# A nanobody against an archaeal MoaD/ThiS family protein

The surface that the nanobody covered on this archaeal MoaD/ThiS family protein consisted mainly of nonpolar strand and loop residues, bordered by acidic side chains.

Target: MLITAHIDRENRTKPLALDRGANVSGLLRALGINPVTVIVARNGEVVMEDDELHDGDSLSIMSVVSGG

Starting nanobody: QVQLVESGGGPVEAGGSLRLSCAASGRTDSIDLMAWFRQAPGKEREFLSVLVLEFNVTSIADSVKGRFTMSRDPAKITVYLQMNGLKPEDTAVYYCAAKSGVILALLRRADFYDDWGQGTQVTVSS

The two are predicted to dock like this:
């Protein structure tokens, strides 16, 4: 399964190969990204950590500043 | 403290449309999330949608996807819920909620939100 991740903090776009049935949590783990520091969106819609990814998905990983 | 005021509710015939508004005032510079929930009599609060203000991205509940759309006034802290194809089962009190802080896993949970409006009644007649 091939997906594209756009990581705003790094101003970088990365293609990734993930196992079938991988979810957003698995994507973040593969990238070494702490889930509490980001929001993930697909086509302008937020996707949750347990949402399954699909082949060809294009995801934006946006860093949040946790205030408090 | 944040004050939220919903408006735009009322009676509407089945198949009709309404646009709800929620205006935030007070300490609005700390608001990171604004969300819509609804509560029908005898039911728990149901998540409808959330907007992450910094990135202008939304999540919308599957039960209303394709009929309801959340949006924001770019000039102020006001969010909208456009409701199309209304059904009698959409009859409920609709609430606006706000949160300081963003945690992806908690965005759809009512108990995550600290600030709530008084609600606006939507009544869909058949």

At the start, CDR2 lay against the target's Gly44, Val46 and Met62, while CDR3 reached the target's Ile39, Val40, Met48, Glu49 and Val64. Numbering runs sequentially along each chain, not by an antibody scheme, and every swap was made in the nanobody. All structures were predictions, and each effect came from comparing modelled interfaces, with nothing measured.

Step 1. F55L/R108L replaced Phe55, which rested on the target's Met62, and Arg108, which lay against the target's Met48. The pair was predicted to impair binding severely. No reliable complex emerged, so neither swap could be blamed individually.

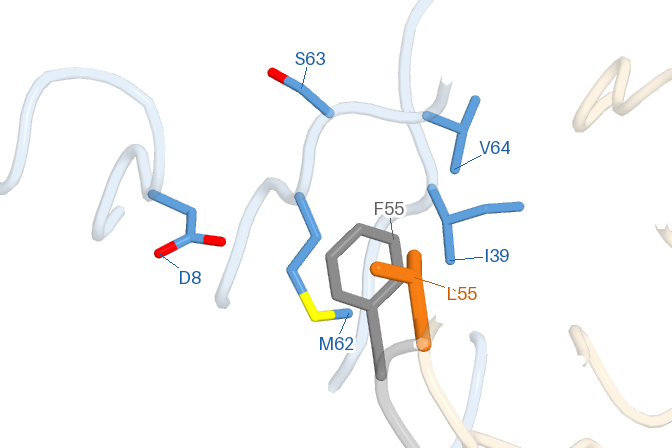
F55L beside the target's Ile39, Met62 and Val64, with the old side chain in gray, the new one in orange and target residues in blue. In every panel, a dashed line is a polar contact in that particular model; the text counts only contacts that most of the models share.

Step 2. S100G/L107F changed two lightly engaged CDR3 residues: Ser100 grazed the target's Gly68, and Leu107 brushed its Ile39, Val46 and Met48. The predicted effect was strongly negative, and the nanobody could not be placed with confidence. A more flexible loop or a crowded ring might have been responsible.

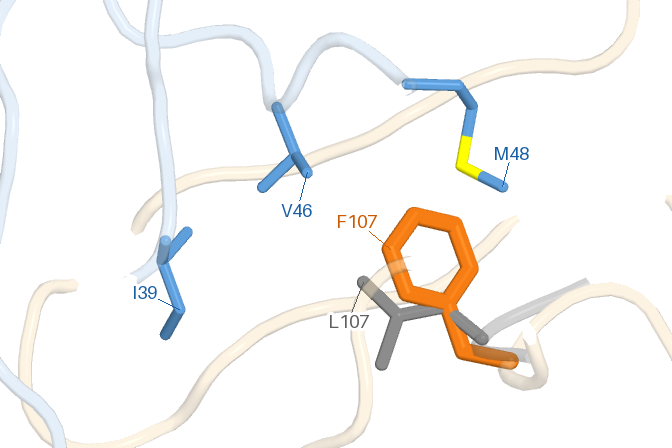
L107F with the target's Ile39, Val46 and Met48.

Step 3. F55Y/L104F altered Phe55, next to the target's Met62, and Leu104, which touched the target's Ile39, Val40, Met48 and Glu49. This design ranked worse than the start. Its docking was uncertain, leaving no contacts to explain the loss.

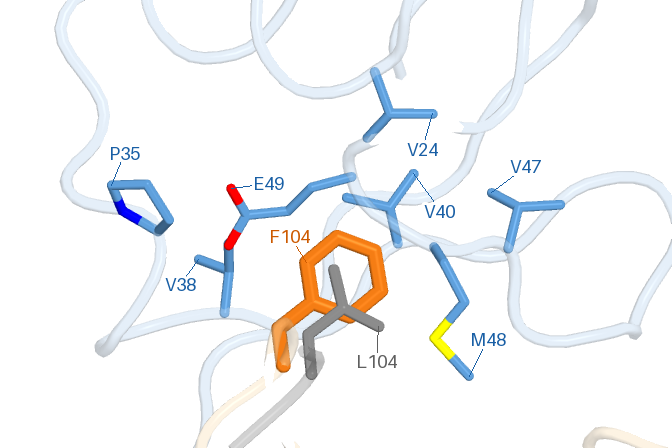
L104F among the target's Val24, Val40, Val47, Met48 and Glu49.

Step 4. E54R/L104Y exchanged Glu54, which had no stable partner, and the same Leu104. The combination was predicted to improve binding and became the best design so far. Tyr104 kept the leucine's contacts, added the target's Val24 and Val47, and hydrogen-bonded to the Val47 backbone, whereas Arg54 only skimmed the target's Ser63 and Val64. The nanobody's Val52 and Phe55 also took over from Val102 against the target's Ile39. A ring that filled nonpolar space and anchored its polar tip seemed the likelier cause, though the charge reversal may also have suited this acidic target.

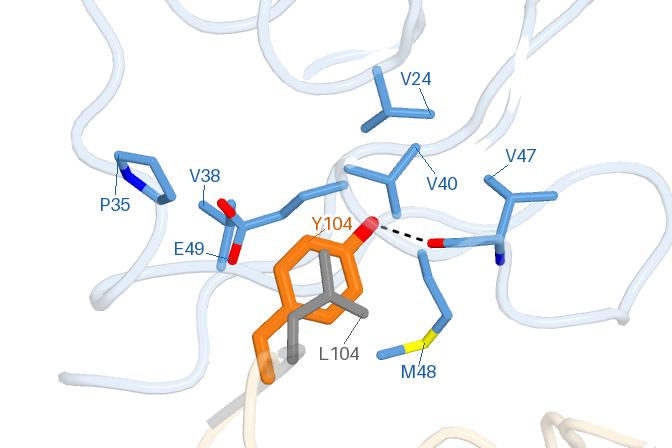
L104Y among the target's Val24, Val40, Val47, Met48 and Glu49.

Step 5. T58I/V102Y replaced Thr58, whose backbone hydrogen-bonded to that of the target's Gly44 and Val46, and Val102, which touched the target's Val64. The change was computed to be unfavorable. Ile58 kept both backbone bonds and Tyr102 added the target's Ile39, but Phe55 traded that residue for the target's Val64. These contacts did not clearly explain the decline.

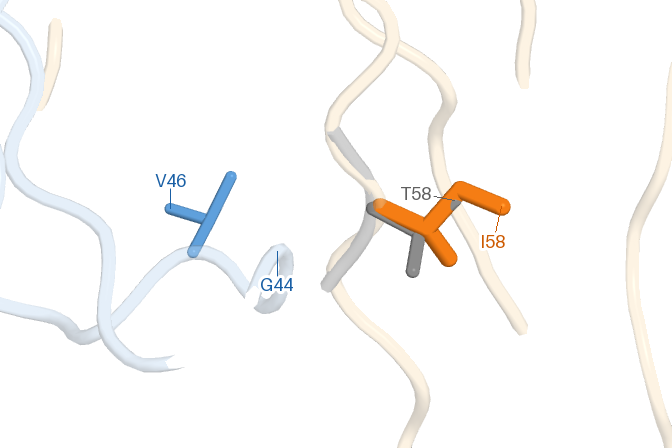
T58I beside the target's Gly44 and Val46.

Step 6. T58I/S59L paired the same swap of the backbone-bonded Thr58 with one at Ser59, which only grazed the target's Val46. The pair was predicted to diminish binding sharply, and no trustworthy arrangement was found. Both designs containing Ile58 had fallen behind, although that swap was never tested alone.

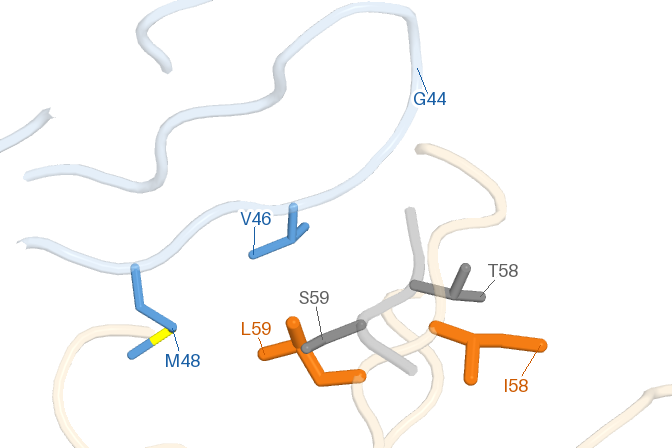
T58I/S59L with the target's Gly44, Val46 and Met48.

Step 7. F55I/V102W/R108W changed three contact residues: Phe55 against the target's Ile39 and Met62, Val102 against its Val64, and Arg108 against its Met48. The result ranked far worse than the best design so far and lacked a dependable docked structure. Losing one ring while introducing two bulky ones may have spoiled the fit.

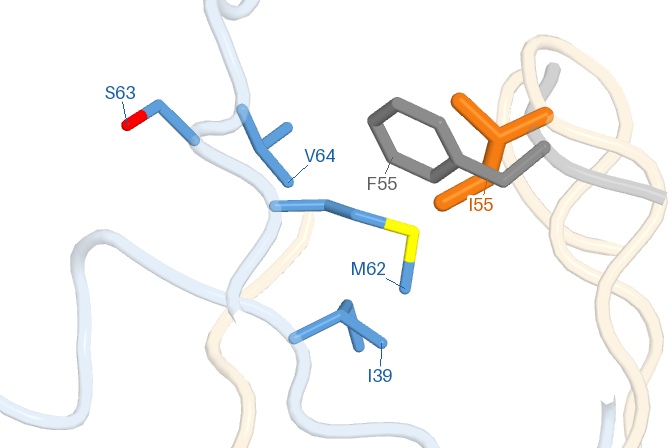
F55I with the target's Ile39, Met62 and Val64.

Step 8. V57M/S59Y enlarged Val57, which touched the target's Ala41, Gly44, Val46 and Met62, and Ser59, at the edge of the target's Val46. The predicted effect was positive, and both swaps were carried forward. Met57 kept all those partners except Val46, which Tyr59 now covered along with the target's Met48. Arg108 gained a salt bridge to the target's Asp50, while Thr58 lost its backbone bond to the target's Gly44. Better burial of the nonpolar loop and the new charge pair probably outweighed that loss.

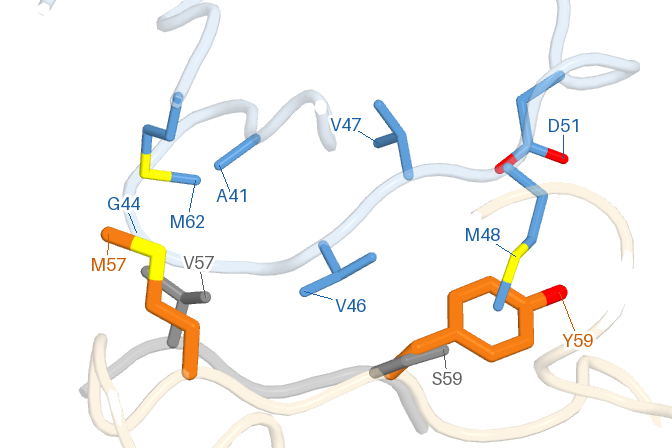
V57M/S59Y with the target's Ala41, Gly44, Val46, Met48 and Met62.

Step 9. Y104W/R108S removed Tyr104, with its broad contacts and bond to the target's Val47, and Arg108, with its hold on the target's Met48 and Asp50. This was computed to be highly unfavorable, and the model could not settle on a complex. Tryptophan probably could not reproduce the tyrosine's fit, and serine could not form the salt bridge.

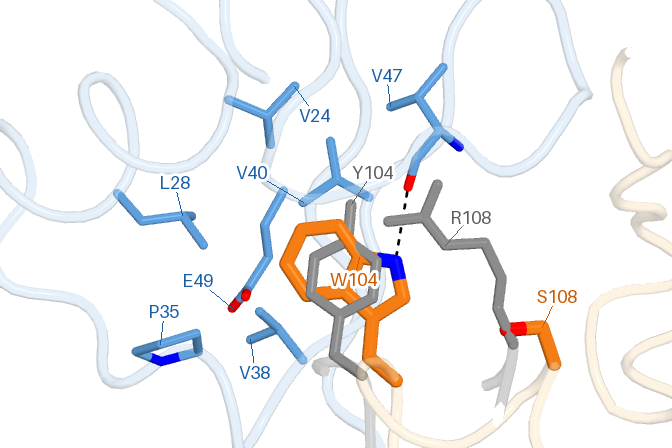
Y104W/R108S with the target's Val24, Pro35, Val40, Val47 and Glu49.

Step 10. V102I/I103N/A105S reworked CDR3, where Val102 touched the target's Val64, Ile103 had no consistent contact, and Ala105 brushed the target's Glu49. The trio was predicted to boost binding and gave the new best design so far. Ile102 added the target's Ile39, Asn103 met its Val36, and Ser105 hydrogen-bonded to its Glu49. Tyr104 also reached the target's Leu28 and Pro35, and Phe55 its Val64, although the nanobody's Val52 left Ile39. The loop appeared to sit more snugly, but no single swap could be credited.

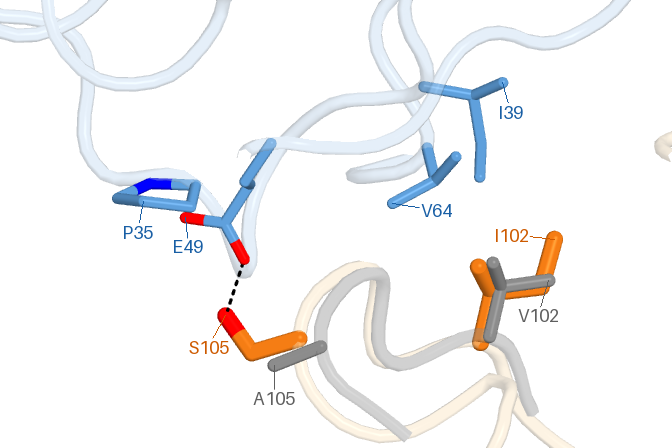
V102I/A105S with the target's Pro35, Ile39, Glu49 and Val64.

Step 11. V50T/Y104F added a hydroxyl at Val50, which skimmed the target's Met48, and removed the one on Tyr104, the residue bonded to the target's Val47 backbone. The design ranked much worse. Phe104 retained nearly all the nonpolar contacts but lacked the hydrogen bond, Thr50 found no lasting partner, and Phe55 lost the target's Ile39. This suggested that the tyrosine hydroxyl mattered, though V50T may have shared the blame.

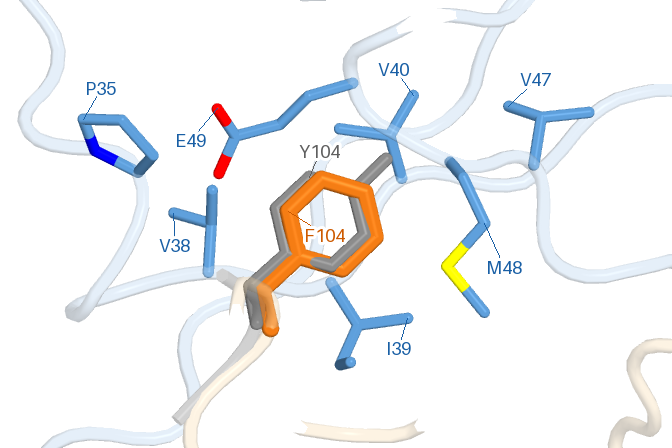
Y104F among the target's Pro35, Ile39, Val40, Val47 and Met48.

Step 12. F55L/M57W shrank Phe55, which spanned the target's Ile39, Met62 and Val64, and enlarged Met57, which met its Ala41, Gly44 and Met62. Binding was predicted to be greatly impaired. Trp57 spread onto the target's Ile39, Val46 and Ser60, but Leu55 held only Met62, and Ile102 lost Ile39. The tryptophan's wider reach apparently did not make up for the disturbed fit of its neighbors.

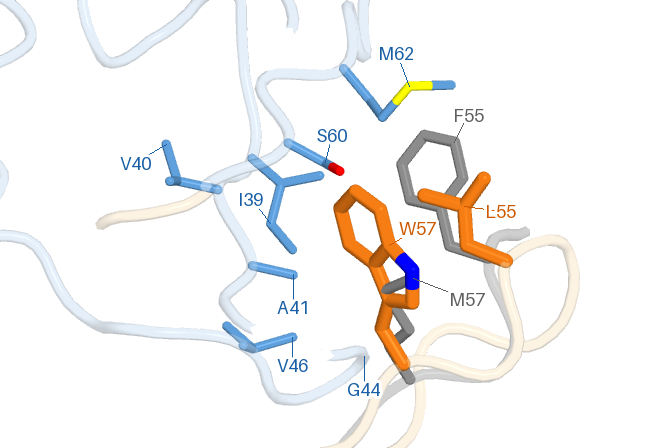
F55L/M57W with the target's Ile39, Ala41, Gly44, Val46 and Met62.

Step 13. Y59S/I102V restored two starting residues in place of Tyr59, on the target's Val46 and Met48, and Ile102, on its Ile39 and Val64. The predicted effect was negative. Ser59 touched Val46 and hydrogen-bonded to its backbone, but left Met48, which the nanobody's Phe47 now met. Val102 kept both partners, while Phe55 lost the target's Ile39. The smaller side chains probably buried less nonpolar surface.

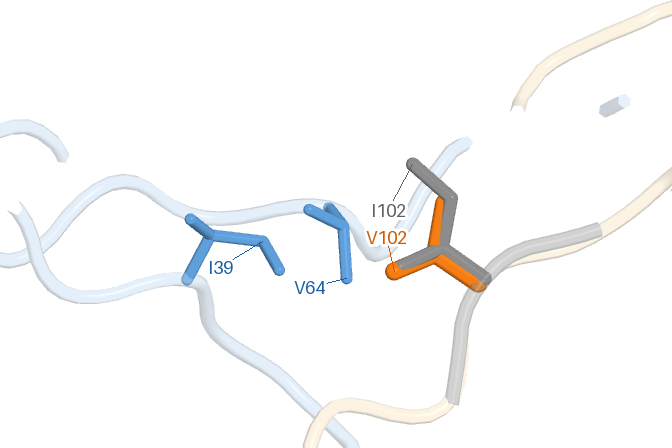
I102V beside the target's Ile39 and Val64.

Step 14. F55H/Y59S/Y104L replaced three aromatics: Phe55 over the target's Ile39, Met62 and Val64, Tyr59 over its Val46 and Met48, and Tyr104 in the pocket by its Val47. The set was computed to be very unfavorable. His55 kept only Met62, Ser59 only Val46, and Leu104 only the target's Ile39 and Val40. Small gains elsewhere evidently did not offset so much lost contact.

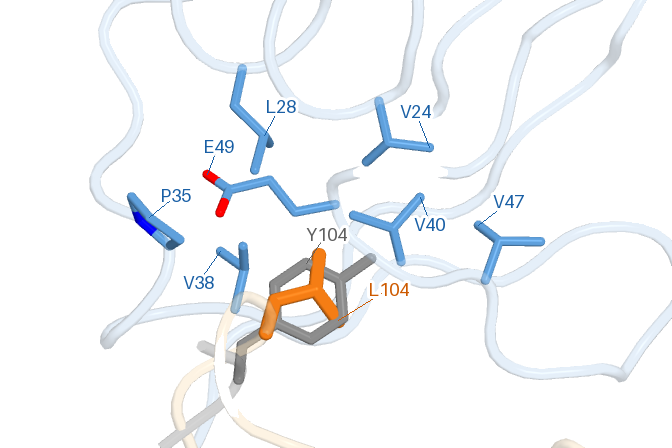
Y104L among the target's Val24, Leu28, Pro35, Val40 and Val47.

Step 15. V50E/T58A/Y59T changed Val50, near the target's Met48, Thr58, backbone-bonded to its Val46, and Tyr59, which covered both. The variant ranked far worse. Glu50 made no persistent contact, Ala58 lost the backbone bond, and Thr59 bonded to the Val46 backbone without covering the nonpolar patch. Arg108 also lost its salt bridge to the target's Asp50, and Ile102 left the target's Ile39. CDR2 had probably lost its seating.

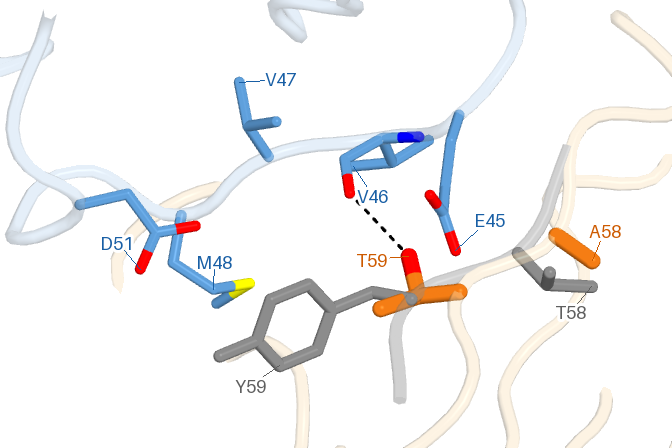
T58A/Y59T with the target's Glu45, Val46 and Met48.

Step 16. Y104R/L107R put charges in place of Tyr104, in the pocket by the target's Val47, and Leu107, against the target's Met48. The pair was predicted to diminish binding steeply, with no credible complex. Despite the target's nearby acids, these positions faced largely nonpolar surface, where burying arginine would likely be costly.

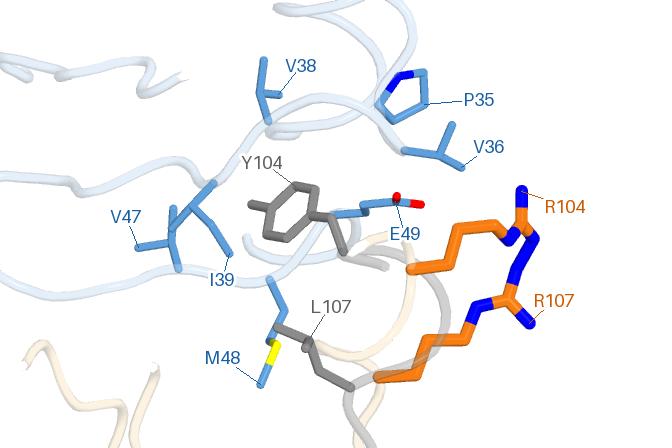
Y104R/L107R with the target's Pro35, Ile39, Val47, Met48 and Glu49.

Step 17. Y59M/N103Y exchanged Tyr59, on the target's Val46 and Met48, and Asn103, on its Val36. The predicted effect was strongly negative. Met59 kept both partners, but Tyr103 engaged nothing consistently, Tyr104 lost the target's Val24 and Leu28, and Met57 lost its Gly44. The bulky neighbor may have pulled Tyr104 partly out of its pocket, though the two swaps were not separated.

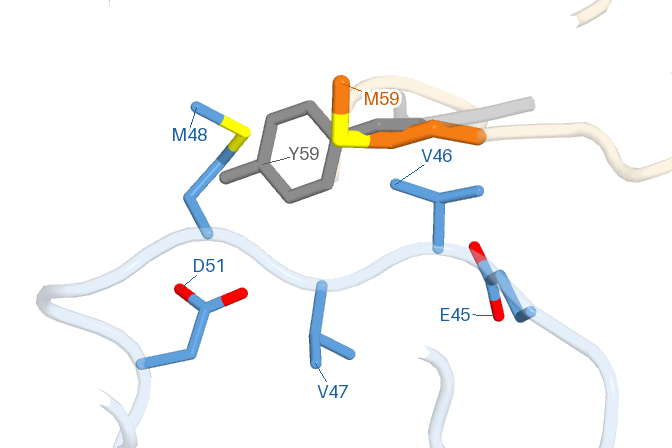
Y59M with the target's Glu45, Val46 and Met48.

The best design overall came from step 10 and carried E54R/V57M/S59Y/V102I/I103N/L104Y/A105S. It ranked far better than the start, and its interface was predicted with confidence.

Final nanobody: QVQLVESGGGPVEAGGSLRLSCAASGRTDSIDLMAWFRQAPGKEREFLSVLVLRFNMTYIADSVKGRFTMSRDPAKITVYLQMNGLKPEDTAVYYCAAKSGINYSLLRRADFYDDWGQGTQVTVSS

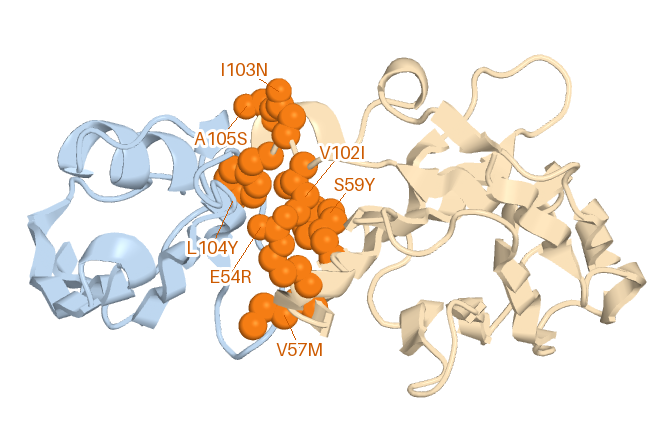
The final complex, with the target in pale blue, the nanobody in pale orange and side chains that differ from the start as orange spheres.

The predictions favored a tyrosine at nanobody position 104, filling the pocket lined by the target's Val24, Leu28, Pro35 and Val38 to Val40 and hydrogen-bonding to its Val47 backbone. Around it, they favored closely fitted nonpolar side chains: Phe55 and Ile102 over the target's Ile39 and Val64, Phe55 and Met57 at its Met62, Tyr59 over its Val46 and Met48, and Leu107 on that same methionine. Polar residues suited the rim, with Thr58 backbone-paired to the target's Val46, Arg54 bonded to its Val64 backbone, Asn103 beside its Val36, Ser105 bonded to its Glu49 and Arg108 bridged to its Asp50. One possible weakness remained in the nanobody's Asp62, which lay close to the target's like-charged Asp51.

The predictions disfavored designs that replaced Phe55, Thr58, Tyr59, Tyr104 or Arg108, put large rings at 57, 102 or 103, or placed charges against the nonpolar center. Because swaps always came in groups, these preferences are inferences from combinations.